How can an antibody cover a surface where greasy side chains lie among charged ones? Burying a leucine is favorable, but taking water from a glutamate or lysine is costly unless a polar partner replaces it. A largely helical site on a HEAT repeat domain-containing protein from Aquificota poses this problem. All structures and binding effects described here are predicted by computation, and none has been measured.

The target sequence is: MDFDDKLILGLKNPITQTRMFVIELIGRRRVEKAVEHLCQLARDSEDTYELVTIFNALHAIGAQGALECMKELADRKNNHILKKHIEQLLG

The starting antibody Fv is: VH: EVQLVESGGGLVQPGGSLRLSCAASGFTYSNSSMHWVRQAPGKGLEWVASISSSGSYTYYADSVKGRFTISADTSKNTAYLQMNSLRAEDTAVYYCAREDYIGFPGSLYYWGQGTLVTVSS VL: DIQMTQSPSSLSASVGDRVTITCRASQSVYKILAWYQQKPGKAPKLLIYSASTLQSGVPSRFSGSRSGTDFTLTISSLQPEDFATYYCQQLILSPYTFGQGTKVEIK

The two are predicted to dock like this:
């Protein structure tokens, strides 16, 4: 299990502060294989700060899957802050 | 000089198979995805398939799902499109294309010259 | 799926004319929209990405703009080498659809 695989496991950590750091580090390292895991975490989350943090990581990764995920989630979630945030990230 | 060169096109009967290749050269390094885009004679551009730079994610147009498979061999700097169960409506020039290495995904900067696939009885 | 409705399908213009081509997305694509030029027998060439950013080496007479889901490609003073077919494409959500194309012909 490589370091990026360990980061992906960290997305399930119940401690919010730890999970936020893991999300941010996935984004900085541009871990493309984490995109689907980030998207699933976002689907299950109603925490605006977590959602914004996930979108920042998805934007930093920049893969087509990340773009699709952000659009689908922003369209589906009833979250005004998230919709404004994706407009700032993607225009 | 960056170049993309498609090969493997030709004449094939309906139900047949072909494998297209897209060889990249002149790249010092690339972390961008590869795309196949086709153009039927006298028609517009149609996106067909994409593969992420890592090879982990593939995407297909509904018209080709289950029949076409995109793949990549990073050691050879080459992408492939395996086309099975070909139909007359698959007749087109097939281009490979690639995003710029710097860019946020969202545009196709590098294009090959195209290879013609004709599906006819 | 996101439909890209491009208009007009063709137009005739004279050298020096201002030409505008419109592309409308059926839902938000943000700024993830590109414009291409294609001449007969050749591959498409990227003109504009991110809706309004001019690709390196493309003449400054080309520009792009966005209002919501409406996108416009403008050629401020048409030149003989600009007679071609133009396409928009969204790359936010697969299938990564193109507009139907606009053929620009010399009058």
């Amino acid at each position: 299990m490589d370091f990026d695989d360990k980061l992906i496991l960290g997305l399930k950590n119940p401690i919010t502060q730890t999970r936020m750091f893991v999300i941010e580090l996935i984004g900085r390292r541009r871990v493309e294989k984490a995109v689907e895991h980030l998207c699933q975490l976002a689907r299950d989350s109603e925490d605006t700060y977590e959602l914004v943090t996930i979108f920042n990581a998805l934007h930093a990764i920049g893969a087509q899957g990340a773009l699709e995920c952000m659009k689908e989630l922003a369209d589906r979630k009833n979250n005004h802050i998230l919709k404004k945030h994706i407009e700032q990230l993607l225009g | 000089e960056v170049q993309l060169v498609e090969s493997g096109g030709g004449l094939v009967q309906p139900g047949g198979s072909l494998r297209l290749s897209c060889a990249a050269s002149g790249f010092t390094y690339s972390n961008s995805s590869m795309h196949w885009v086709r153009q039927a004679p006298g028609k517009g551009l149609e996106w067909v398939a994409s593969i992420s730079s890592s090879g982990s994610y593939t995407y297909y147009a509904d018209s080709v799902k289950g029949r076409f498979t995109i793949s990549a061999d990073t050691s050879k700097n080459t992408a492939y499109l395996q086309m099975n169960s070909l139909r007359a409506e698959d007749t087109a020039v097939y281009y490979c294309a690639r995003e710029d290495y710097i860019g946020f995904p969202g545009s196709l900067y590098y294009w090959g010259q195209g290879t013609l696939v004709t599906v006819s009885s | 799926d996101i439909q890209m409705t491009q208009s007009p399908s063709s137009l005739s213009a004279s050298v020096g004319d201002r030409v505008t081509i419109t592309c409308r997305a059926s839902q938000s694509v943000y700024k993830i929209l590109a414009w291409y030029q294609q001449k007969p027998g050749k591959a498409p060439k990227l003109l504009i990405y991110s809706a309004s950013t001019l690709q390196s080496g493309v003449p400054s007479r080309f520009s792009g703009s966005r209002s919501g889901t409406d996108f416009t490609l403008t050629i401020s003073s048409l030149q003989p080498e600009d007679f071609a077919t133009y396409y928009c494409q969204q790359l936010i959500l697969s299938p990564y659809t193109f507009g139907q194309g606009t053929k620009v012909e010399i009058k």

Numbering is sequential along each chain, and antibody residues are marked heavy or light.

Problem: Light S94, in CDR-L3, hydrogen-bonds to target E68 through both backbone and side chain. What does light S94T do?

Solution: The design ranks far lower than the start, and no reliable binding pose emerges. Threonine keeps the hydroxyl, so its extra methyl may crowd the site or distort the loop.

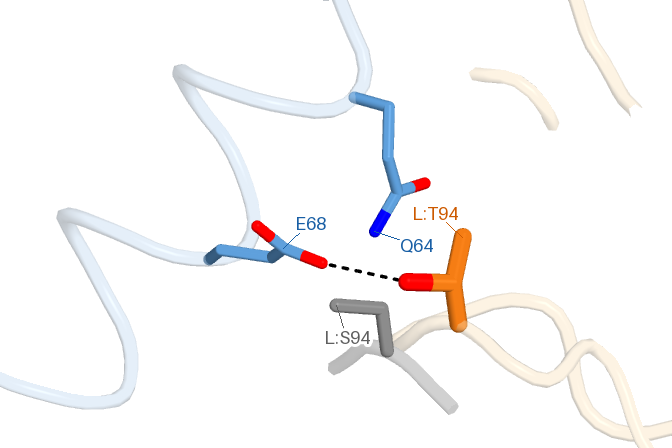
Light S94T is shown near target Q64 and E68, with the old side chain gray, the new one orange and target residues blue. Throughout, dashed lines are the polar contacts of just the one model drawn; a bond that most other predictions lack is treated as absent in the text.

Problem: What if the serine that bonds to target E68 becomes aspartate, in light S94D?

Solution: Predicted affinity falls sharply, and the antibody's placement is uncertain. A likely cause is that a hydrogen-bond donor gives way to a negative charge beside a glutamate.

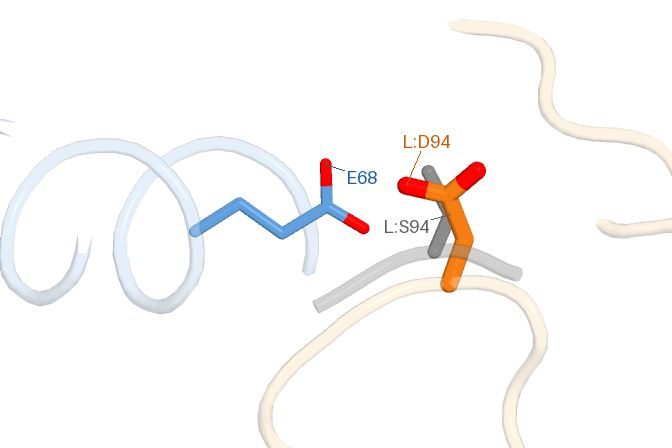
Light S94D is shown with target E68.

Problem: Neighboring light L93 rests against target E68, K71 and E72. How does light L93Y+S94D fare, changing both it and the serine bonded to E68?

Solution: The pair is predicted to destabilize the complex greatly and yields no dependable structure. Aspartate alone already does this, so we learn little about the tyrosine.

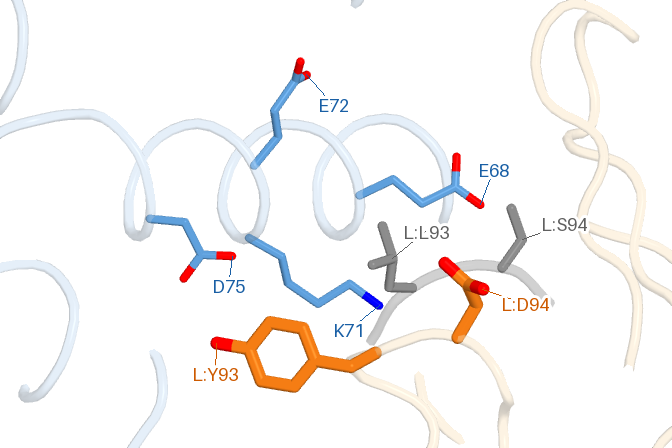
Light L93Y+S94D is shown with target E68, K71, E72 and D75.

Problem: Light I92, also in CDR-L3, lies against target L67 and K71. What follows from light I92H?

Solution: This design ranks far lower than the start, with no trustworthy pose to inspect. A polar ring probably suits a leucine and the hydrocarbon stem of a lysine less well than isoleucine does.

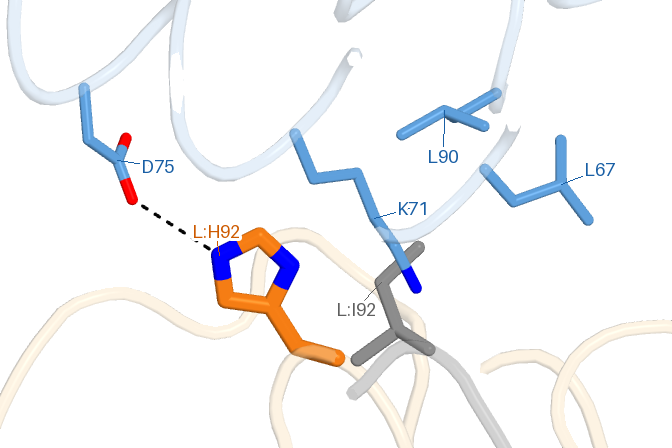
Light I92H is shown with target L67, K71, D75 and L90.

Problem: Light S28, in CDR-L1, bonds through its backbone to target K71, while light Y96, in CDR-L3, touches target Q64. What comes of light S28Y+Y96L?

Solution: Predicted affinity rises, and both substitutions are carried forward. Light Y28 keeps the backbone bond and also lies against target E87 and hydrogen-bonds to it, while light L96 still touches Q64. Elsewhere, heavy S50, heavy S53 and light I92 gain hydrogen bonds to target Q64, E32 and E68, respectively, and heavy Y59 loses its packing against E68. The new tyrosine's reach may help, but this design cannot separate the two substitutions.

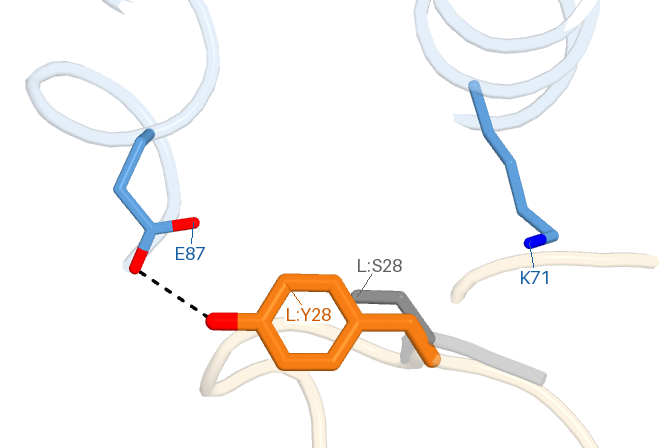
Light S28Y is shown with target K71 and E87.

Problem: Light I32, in CDR-L1, sits against target L90. What happens when light I32V removes one carbon?

Solution: The design ranks lower than the best design so far. Valine loses target L90 and only grazes L67, suggesting that isoleucine's length helps fill this nonpolar patch.

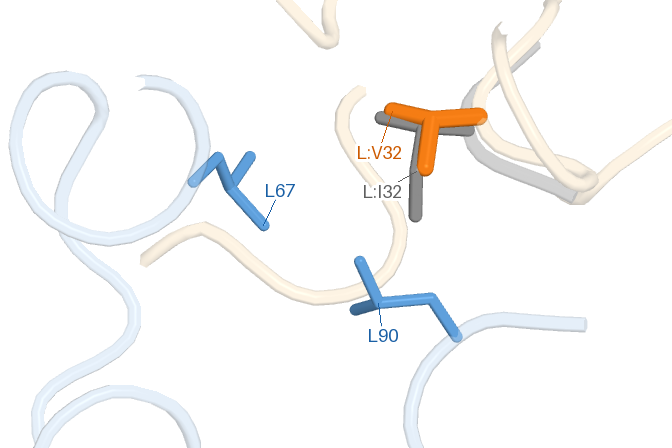
Light I32V is shown with target L67 and L90.

Problem: Heavy S54, in CDR-H2, bonds to target E32 through backbone and hydroxyl, and light L96 touches target Q64. Where does heavy S54T + light L96M rank?

Solution: It ranks far lower. Light M96 still touches target Q64, but heavy T54 gives up the bonds to E32 and leans on target K33. Those lost bonds are the likelier cause, although neither substitution is tested alone.

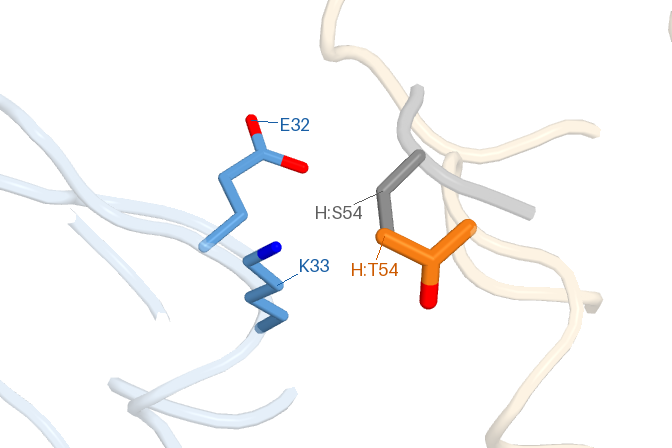
Heavy S54T is shown with target E32 and K33.

Problem: Light L96E puts a carboxylate where leucine meets target Q64. How does the complex respond?

Solution: Predicted affinity falls steeply, and no clear pose remains. Tyrosine, leucine and methionine can all lie against this glutamine, so the difficulty may be burying a charge with no opposite charge to meet it.

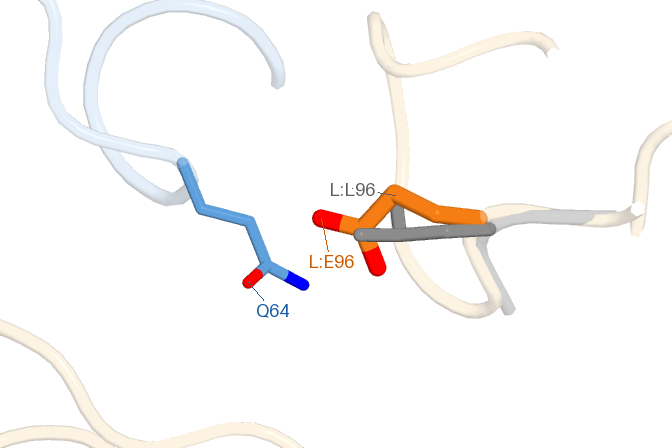
Light L96E is laid onto the earlier design's pose beside target Q64.

Problem: Light Y30, in CDR-L1, spreads over target I86, E87, L90 and G91, and light L93 contacts target E68, K71 and E72. What is the effect of light Y30H+L93I?

Solution: The substitutions are predicted to destabilize the complex severely, leaving its geometry unresolved. Histidine may cover the patch poorly, or isoleucine's branching near the backbone may disturb CDR-L3. Either or both could be responsible.

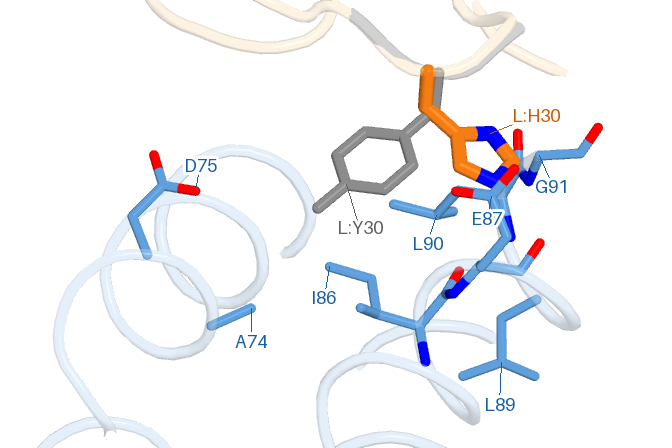
Light Y30H is laid onto the earlier design's pose among target residues including I86, E87, L90 and G91.

Problem: Light Y28 bonds to target K71 through its backbone and engages E87 with its side chain. What if light Y28S restores the serine while light L96 stays?

Solution: Predicted affinity falls. The bond to target K71 survives, but the contacts with E87 disappear. So do a salt bridge from framework residue light R66 to E87 and the contacts of heavy Y57 with target E36. The reversal isolates a contribution from the tyrosine.

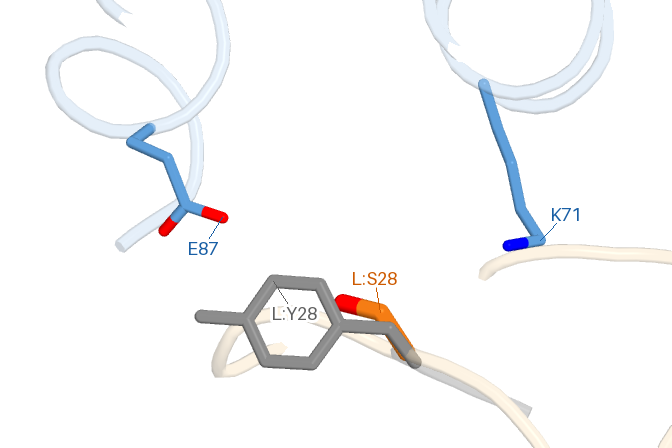
Light Y28S is shown with target K71 and E87.

Problem: Heavy S52, in CDR-H2, touches and hydrogen-bonds to target E32, much as light Y28 does with target E87. What results from heavy S52K + light Y28F?

Solution: The design ranks far lower and has no convincing pose. Lysine complements glutamate in charge, but may be too long for the place serine occupies. Phenylalanine also removes a hydroxyl, so the cause stays open.

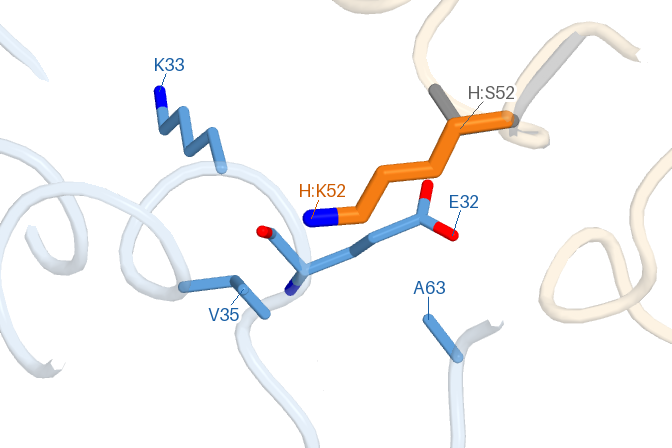
Heavy S52K is laid onto the earlier design's pose near target E32, K33, V35 and A63.

Problem: Suppose light Y28L replaces the tyrosine that meets target K71 and E87 with an aliphatic side chain. How does it compare?

Solution: Predicted affinity is about unchanged, and the best design so far keeps tyrosine. Leucine retains only the backbone bond to target K71, just as serine does, so the listed contacts at this position do not explain their difference. Bulk or nonpolar character may matter more than the bond to E87.

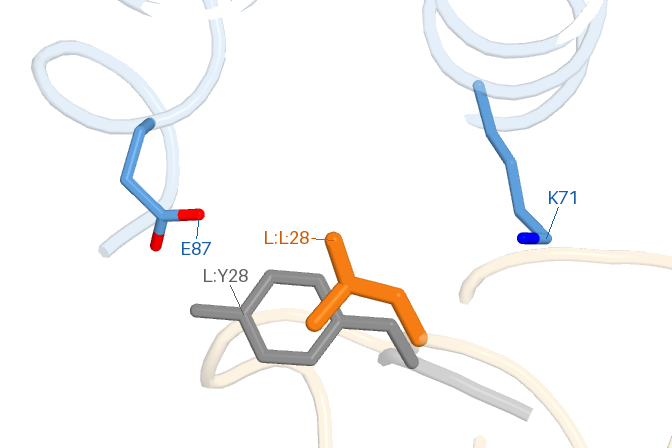
Light Y28L is shown with target K71 and E87.

Problem: Heavy I102, in CDR-H3, makes no consistent contact with the target. What does heavy I102S do?

Solution: It is predicted to stabilize the complex and is carried forward. Serine makes no lasting contact either, though heavy S54 gains packing against target E32. The contacts offer little explanation, and an effect on loop shape or solvent exposure is only a guess.

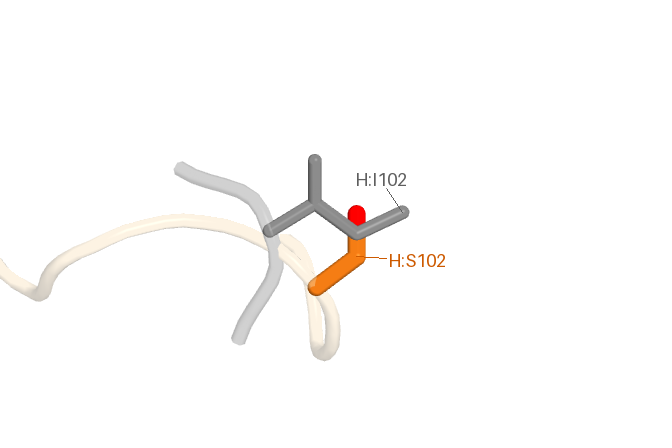
Heavy I102S is shown with no target residue near enough to draw.

Problem: Heavy Y59, in CDR-H2, rests on target Q64 and hydrogen-bonds to the backbone of G65. How does heavy Y59K fare?

Solution: The design ranks higher and becomes the best design so far. Lysine forms a salt bridge with target E68. Heavy Y57 shifts from target K33 toward Q64 and G65, heavy P105 gains contact with Q64, and heavy S50 loses its bond to it. Charge pairing plausibly drives the gain, perhaps helped by this repacking.

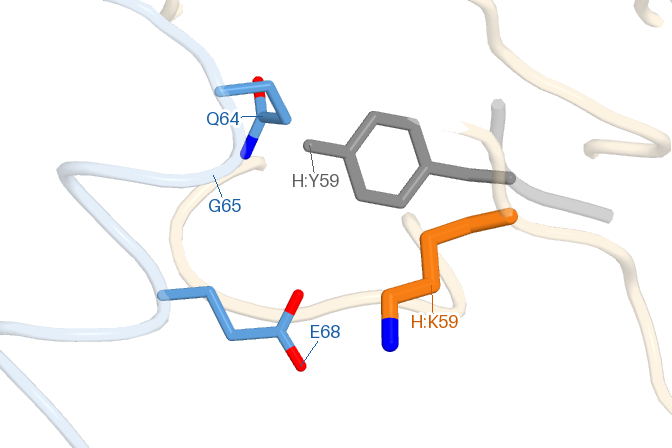
Heavy Y59K is shown with target Q64, G65 and E68.

Problem: Light L91, in CDR-L3, hydrogen-bonds through its backbone to target Q64. What changes with light L91M?

Solution: The design ranks about level, and leucine stays. Methionine keeps the bond, although heavy S53 loses one to target E32. A backbone contact presumably tolerates an exchange between similar side chains.

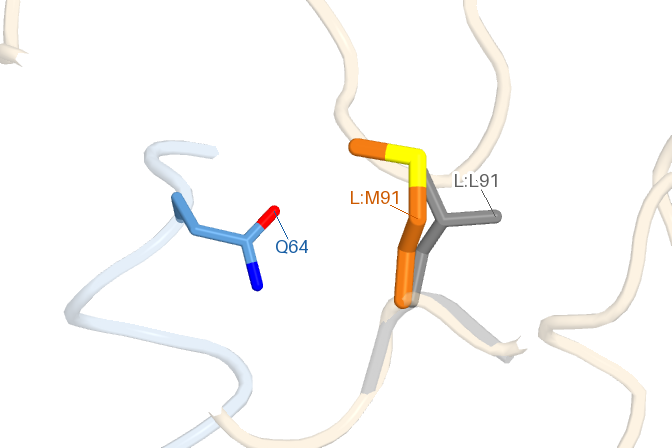
Light L91M is shown with target Q64.

The best design overall carries light S28Y+Y96L and heavy Y59K+I102S. It ranks far higher than the start, and its interface is predicted with confidence.

Its sequence is: VH: EVQLVESGGGLVQPGGSLRLSCAASGFTYSNSSMHWVRQAPGKGLEWVASISSSGSYTKYADSVKGRFTISADTSKNTAYLQMNSLRAEDTAVYYCAREDYSGFPGSLYYWGQGTLVTVSS VL: DIQMTQSPSSLSASVGDRVTITCRASQYVYKILAWYQQKPGKAPKLLIYSASTLQSGVPSRFSGSRSGTDFTLTISSLQPEDFATYYCQQLILSPLTFGQGTKVEIK

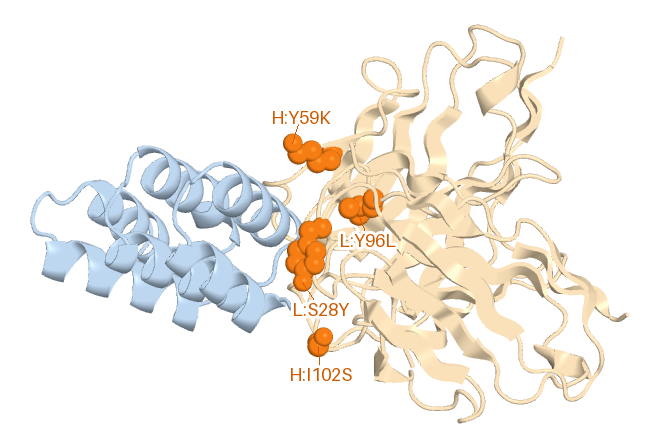
The whole final complex is shown with the target pale blue, the antibody pale orange and the side chains that differ from the start as orange spheres.

What, then, does this target want from a binder? At its glutamates, the predictions favor small hydrogen-bond donors: heavy S52, S53 and S54 around target E32, and light S94 at E68. They also favor positive charges where these can reach an acid, as heavy K59 does with target E68 and light R66 with E87.

Over the nonpolar patch, the favored design sets light I32, light I92 and heavy P105 against target L67, light Y30 across target I86 and L90, and heavy F104 beside target H59 and G62. Light position 28 does better with tyrosine or leucine than with serine, light 96 suits an uncharged side chain, and light 91 accepts leucine or methionine. Away from direct contact, serine is preferred to isoleucine at heavy 102.

The predictions argue against acids at light 94 and 96, threonine at light 94, histidine at light 92 and a shorter side chain at light 32. Enlarging heavy S52 or S54 and replacing light Y30 also look risky, though that evidence comes only from paired substitutions.